The target is a probable glycosyl transferase from Crocosphaera watsonii, possibly a single domain of it. The site of interest combines strands with neighbouring helices. Structures and outcomes alike come from computation, not from laboratory measurement.

Target sequence: MSNYTFVFLEIFSQEGGIQAYVKDVLKAYLSLIEKFSNAPKTDIFLLRDAPDCNNPLTSELITYHYLKTLSPWKGRLKLAINLLKHLVTNRPKRVFCGHINLAPLTQFFCQPLGIPYTVLTYGKEV

Starting minibinder, 80 residues: MEEDFEVVEEDTEEVRELRRKLRRTVPPPKRKKAVYVIFLENGELFISFPNGDYVLLRARRGTRFPFLKAILRFLKELLQ

This is the structural model for those sequences.
């Protein structure tokens, strides 16, 4: 059962200020949950990262869902389907939306399900 | 955030513009369960709460790794 869920555009397939910031968020998150007496399970959904990407932040506490497709429209649909299925099945305590462009999707699913969500963004994204 | 951050109490034009941008890019929440955290390029941390309140935090001068400390502090509050 997942306690927390993150949704990001991409972290590992591109370099930039946003990717550096997201990696810092994940590093901080991992350092915190490792200190918990009952470490939470985490699912991270990645719209534009492929399964063969170089992910230096793997952990036994985190399940990564790499959803990159050949088509931007199919990728967004794949994220919506997989995220909705996950939220209904596992009902995390909170969803962290790591990009402002994914906030409408996150809101659309989390609000009817009664799942709290937090949008984390970097000033350049707004 | 007691020792490394201070609350920016003024309603500056920067804060007003940030709130306008956020409202344009994010649909209003139906149940006010959203917390928005924005890390600004100038090292400030903007937090918008579900009830419509906001806080702007600035790292105190001389703080080491202010963005990392802000991230850690904020996540501690949400993961408890």
């Amino acid at each position: 059962m997942s306690n927390y869920t993150f949704v990001f555009l991409e972290i590992f397939s591109q370099e930039g200020g946003i990717q550096a910031y997201v990696k810092d968020v994940l590093k901080a998150y991992l350092s915190l949950i490792e200190k918990f007496s009952n470490a939470p399970k985490t699912d991270i959904f990645l719209l534009r990262d492929a399964p063969d990407c170089n992910n230096p932040l793997t952990s036994e506490l985190i399940t990564y869902h790499y959803l990159k497709t050949l088509s931007p429209w199919k990728g967004r649909l794949k994220l919506a389907i997989n995220l909705l299925k996950h939220l209904v099945t596992n009902r995390p305590k909170r969803v962290f939306c790591g990009h402002i462009n994914l906030a409408p999707l996150t809101q659309f699913f989390c609000q009817p399900l009664g799942i709290p969500y937090t949008v984390l963004t970097y000033g350049k994204e707004v | 955030m007691e020792e490394d951050f201070e609350v920016v109490e003024e309603d500056t034009e920067e804060v007003r513009e940030l709130r306008r941008k956020l409202r344009r890019t994010v649909p209003p929440p139906k149940r006010k369960k959203a917390v928005y955290v924005i890390f600004l390029e100038n090292g400030e941390l903007f937090i918008s709460f579900p009830n419509g309140d906001y806080v702007l935090l600035r790292a105190r001068r001389g703080t080491r790794f202010p963005f990392l400390k802000a991230i850690l502090r904020f996540l501690k509050e949400l993961l408890q």

Every substitution is in the binder. Each mutant is built on, and compared with, the best design so far, called the template. The starting design cannot be placed on the target with confidence.

## Mutant 1

Q: Would A34→L with L78→E outcompete the template for the target?

A: No, it is predicted to lose. Loop position 34 grows and position 78 in helix 2 gains a charge, but neither design has a reliable pose, so contacts cannot explain the loss.

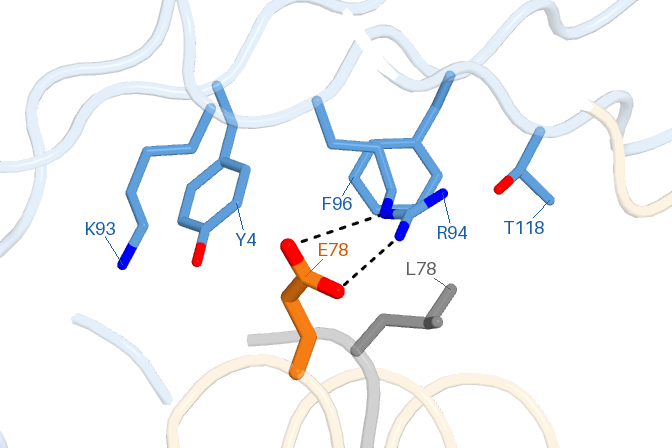
L78→E near target R94, F96 and T118, with the old side chain gray, the new one orange and target residues blue. Here and below, any dashes link polar atoms that lie close in one sampled model; the text follows the consensus of the predictions, so the two can differ.

## Mutant 2

Q: Up, down, or flat: predicted binding after K33→N and L75→F?

A: Up, and a credible pose appears. Loop residue N33 lies against target Y117, while F75 in helix 2 nestles among target F6, V25, Y29, L32 and F96. An aromatic ring plausibly suits that hydrophobic pocket, though either substitution could contribute. Both enter the template.

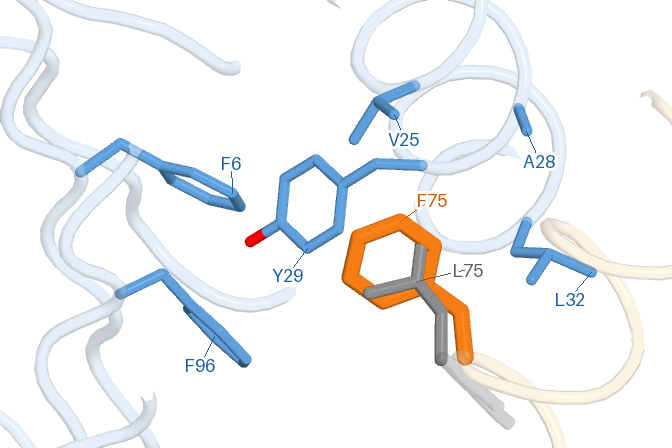
L75→F among target F6, V25, Y29, L32 and F96.

## Mutant 3

Q: Would I38→V with F75→L be a gain or a loss?

A: A predicted loss. In strand 2, position 38 trades target V126 for T121. L75 keeps target Y29 and L32 and adds A28, but loses F6, V25 and F96. Leucine seems to fill the pocket less well, despite new contacts from binder L78 and L79.

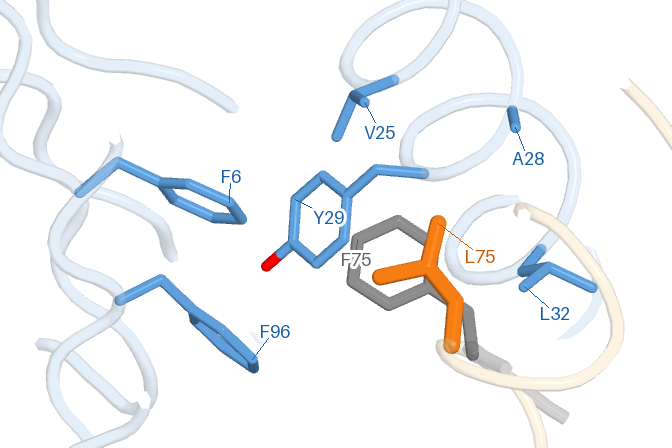
F75→L among target F6, V25, A28, Y29, L32 and F96.

## Mutant 4

Q: Should A34→E and F75→H go into affinity maturation?

A: No; they seem to undermine modelled binding severely, and the pose becomes uncertain. A charge replaces the alanine against target Y117, and a polar ring replaces F75. Either could be costly to bury.

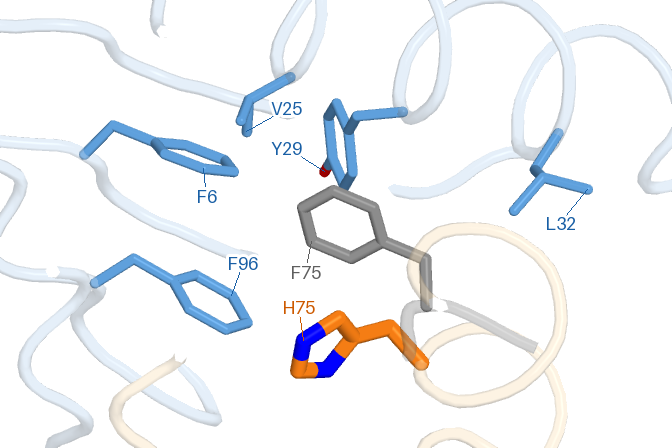
F75→H laid onto the earlier design's pose, near target F6, Y29 and F96.

## Mutant 5

Q: Would K21→R with F67→E outcompete the template?

A: Plausibly not; they are predicted to be evenly matched. In helix 1, R21 keeps lysine's contact with target V126 and adds a hydrogen bond to its backbone. In helix 2, E67 gives up phenylalanine's packing on target Y21 and D24. The effects may cancel, and neither substitution is kept.

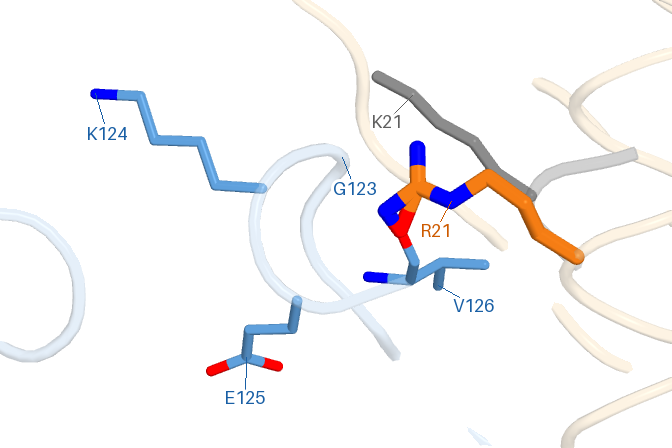
K21→R beside target G123 through V126.

## Mutant 6

Q: Up, down, or flat: predicted binding after F39→L and F75→A?

A: Far down, with no dependable pose. In the template, F39 of strand 2 rests on target L120 and Y122, and its backbone bonds to T121 and G123. Removing this ring and F75 together probably empties too much of the interface.

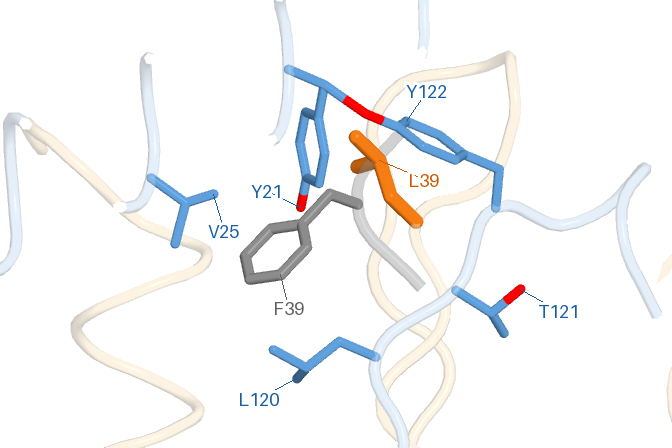
F39→L near target Y21, L120 and Y122.

## Mutant 7

Q: Would V35→I with I38→V be a gain or a loss?

A: Neither, in the prediction. Both strand 2 residues stay β-branched and hydrophobic. I35 retains its contact with target T118 and its backbone bond to V119, and V38 still meets V126. The template stands.

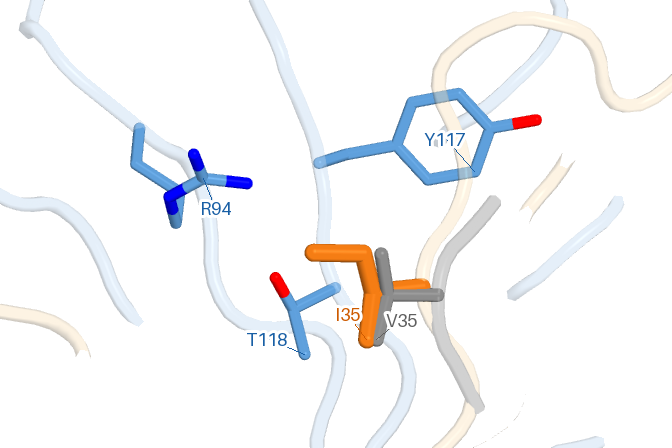
V35→I near target R94, Y117 and T118.

## Mutant 8

Q: Should F67→W and I71→T go into affinity maturation?

A: No; predicted binding falls and the pose is no longer trustworthy. On helix 2, F67 covers target Y21 and D24, and I71 covers D24, V25 and A28. Tryptophan may crowd this surface, or threonine may be too small and polar.

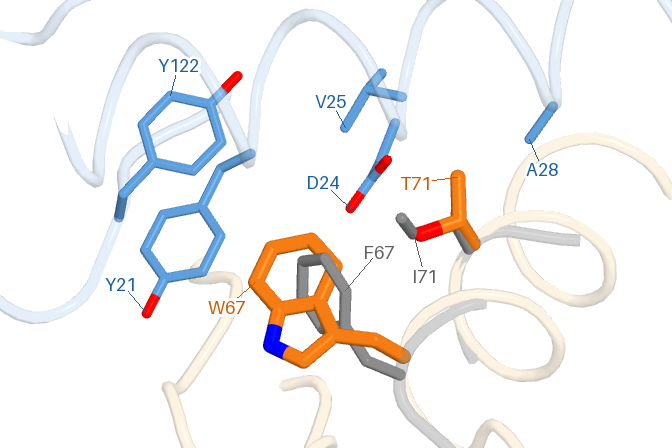
F67→W and I71→T near target Y21, D24, V25 and A28.

## Mutant 9

Q: Would I38→V with F39→L outcompete the template?

A: No, it is expected to lose, and its placement is unclear. Since I38→V is tolerated in mutant 7, suspicion falls on losing the ring against target L120 and Y122.

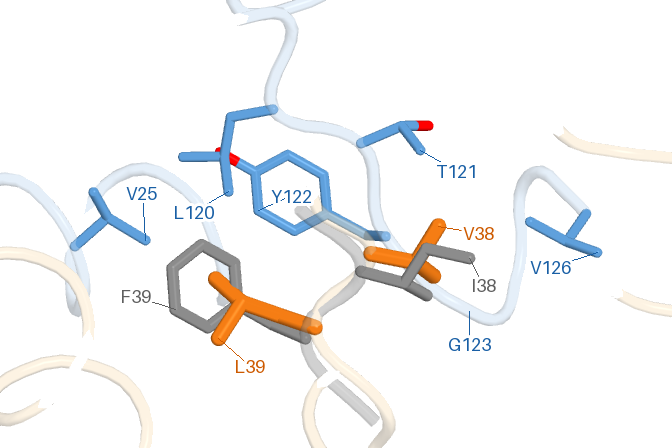
I38→V and F39→L near target L120, Y122 and V126.

## Mutant 10

Q: Up, down, or flat: predicted binding after K21→L and F39→Q?

A: Sharply down, without a convincing pose. Leucine removes the positive charge beside target V126, and glutamine brings a polar amide to the site beside target L120. Either may be responsible.

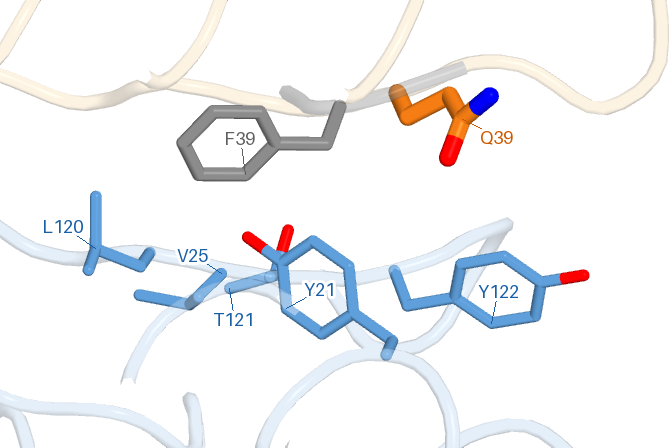
F39→Q near target Y21, L120 and Y122.

## Mutant 11

Q: Would K21→F with F75→Q be a gain or a loss?

A: A large predicted loss, and the pose is unresolved. A ring replaces the lysine by target V126, while an amide replaces the ring in the hydrophobic pocket. Glutamine there would probably bury polar atoms without partners.

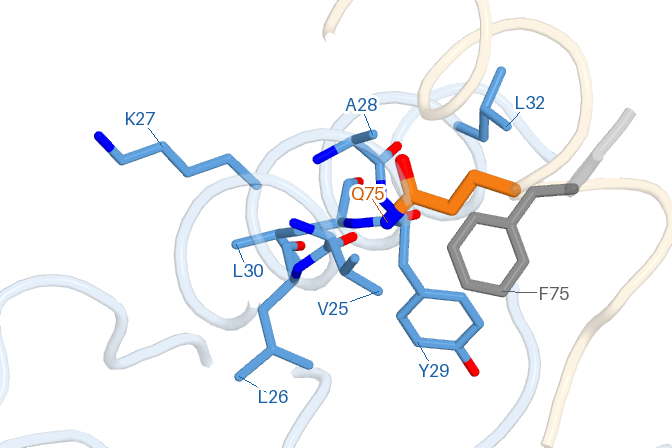
F75→Q laid onto the earlier design's pose, near target V25, Y29 and L32.

## Mutant 12

Q: Should F39→L and L78→D go into affinity maturation?

A: No; modelled binding drops steeply, leaving no reliable pose. L78 lies against target R94 and F96. Aspartate might seem a partner for the arginine, but it favors helices poorly and puts charge beside a ring. Losing F39 may add to the cost.

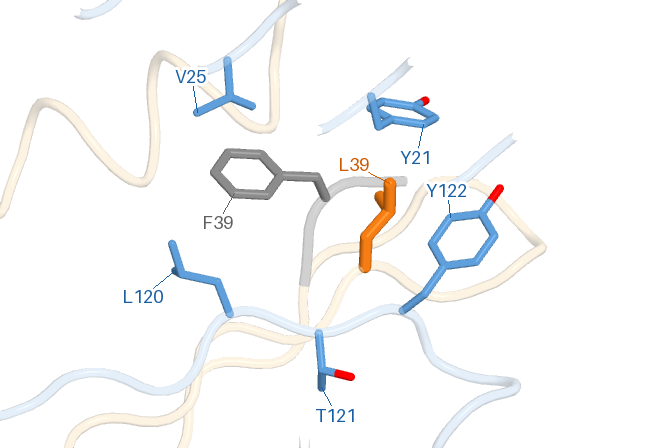
F39→L beside target V25, L120 and Y122.

## Mutant 13

Q: Would P29→A with L78→A outcompete the template?

A: Yes, by a wide predicted margin. Loop position 29 only grazes target Q107, before and after. A78 leaves target R94 and just brushes F96, which binder L79 now contacts. A small, uncharged residue may let helix 2 settle, or removing proline may relax the loop; the contacts do not decide. Both substitutions join the template.

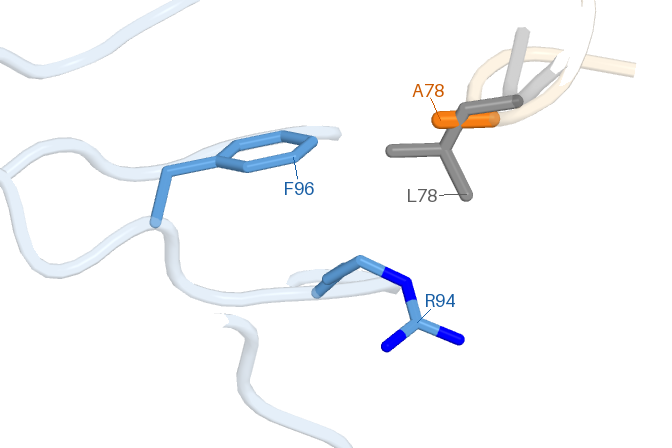
L78→A beside target R94 and F96.

## Mutant 14

Q: Up, down, or flat: predicted binding after I38→L and F74→H?

A: Far down. L38 still meets target V126. In helix 2, F74 spans target F96, T118 and L120, whereas H74 retains only L120. The polar ring likely suits this strand surface poorly, even though binder K30 gains a backbone hydrogen bond to target Y117.

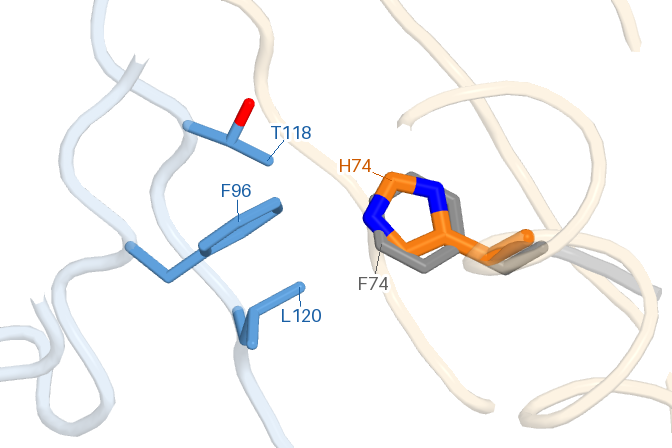
F74→H near target F96, T118 and L120.

## Mutant 15

Q: On this template, would V35→I with I38→V be a gain or a loss?

A: A large predicted loss. Position 35 keeps target T118 and its backbone bonds to Y117 and V119, and position 38 keeps V126, so contacts offer no explanation. The same pair is neutral in mutant 7: tolerance can depend on the template.

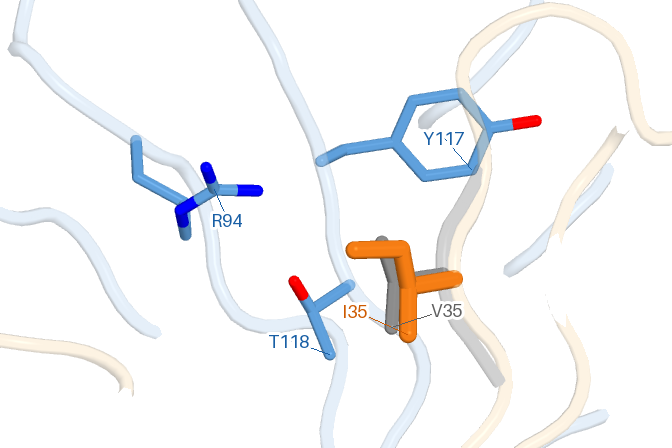
V35→I beside target Y117 and T118.

## Mutant 16

Q: Should A34→V and L57→I go into affinity maturation?

A: No; they are predicted to weaken binding greatly. V34 touches target Y117 as alanine does, and position 57 in strand 4 has no lasting target contact either way. The cause is not evident from the contacts.

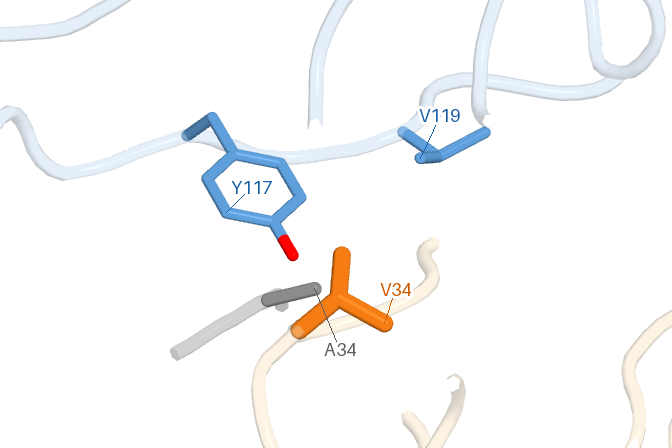
A34→V near target Y117 and V119.

## Mutant 17

Q: Would V35→I with F39→L outcompete the template?

A: No, it is predicted to lose heavily. L39 keeps target Y21 and its backbone bonds but loses L120. I35 loses its backbone bond to target Y117, binder V37 loses one to target T121, and binder F67 leaves target Y122. The strand pairing appears to loosen.

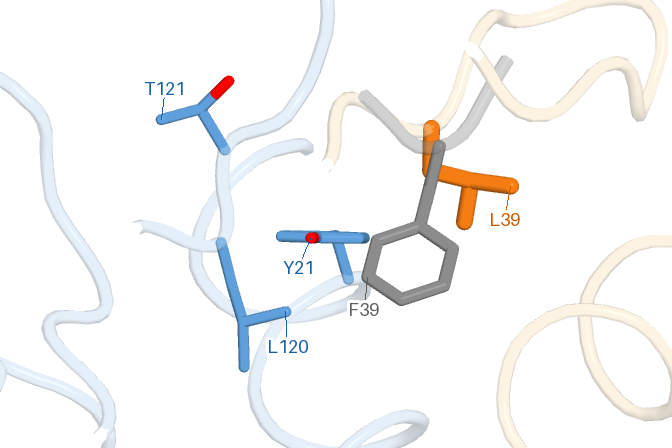
F39→L near target Y21, L120 and T121.

## Mutant 18

Q: Up, down, or flat: predicted binding after K21→R and N42→D?

A: Up. R21 keeps packing on target V126 and adds hydrogen bonds to the backbones of G123 and V126, a natural job for arginine's several donors. Binder K32 also gains contact with target Q107. Loop position 42 makes no steady contact before or after, so arginine is the likelier cause, though it is not tested alone. Both are carried forward.

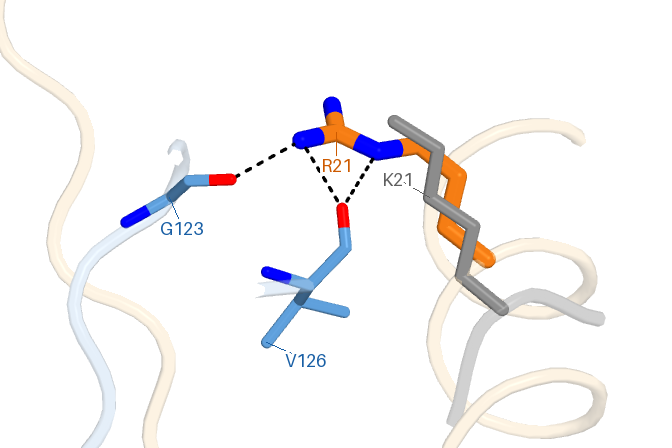
K21→R beside target G123 and V126.

## Mutant 19

Q: Would F39→L with L68→I be a gain or a loss?

A: A large predicted loss. In helix 2, L68 skims target D24 and A28, while I68 sits more firmly on D24. L39 again keeps its backbone bonds but loses target L120, and binder K32 leaves target Q107. Leucine at 39 probably covers too little surface.

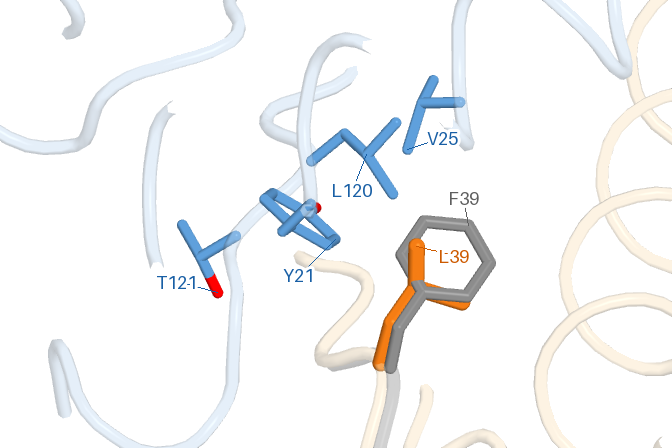
F39→L near target Y21, V25 and L120.

## What this target wants

The best design is mutant 18, carrying K21→R, P29→A, K33→N, N42→D, L75→F and L78→A. It has a confidently modelled interface and is predicted to bind far better than the start.

Final sequence: MEEDFEVVEEDTEEVRELRRRLRRTVPPAKRKNAVYVIFLEDGELFISFPNGDYVLLRARRGTRFPFLKAILRFFKEALQ

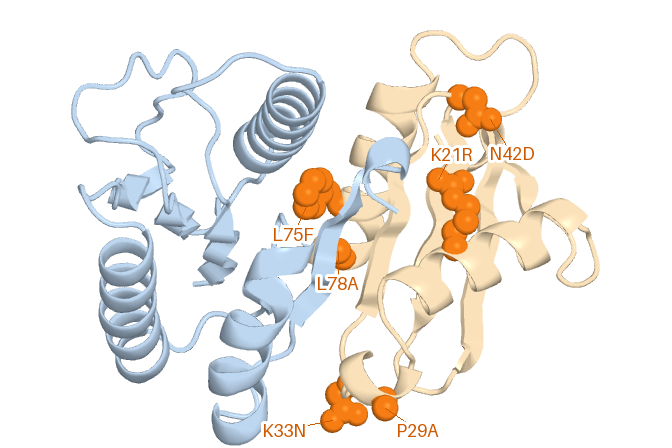
The final complex, with the target pale blue, the binder pale orange and side chains that differ from the start as orange spheres.

The predictions favor a strand paired with the target's own, with binder V35, V37 and F39 making backbone bonds along target Y117 to G123. Beside it they favor a hydrophobic helix face: binder F75 among target F6, V25, Y29 and F96, F74 over F96, T118 and L120, and I71 and L79 packing on either side.

Phenylalanine is preferred at binder positions 39, 74 and 75, where every mutant with a smaller or more polar replacement fares worse, always alongside a second substitution. The best design also has alanine at 29, 34 and 78, and an arginine at 21 that reaches the target backbone.

The predictions discourage acidic residues at 78, larger residues at 34, and leucine or phenylalanine at 21, again on paired evidence. They also advise against assuming that conservative swaps in strand 2 are harmless, even when the contacts look unchanged.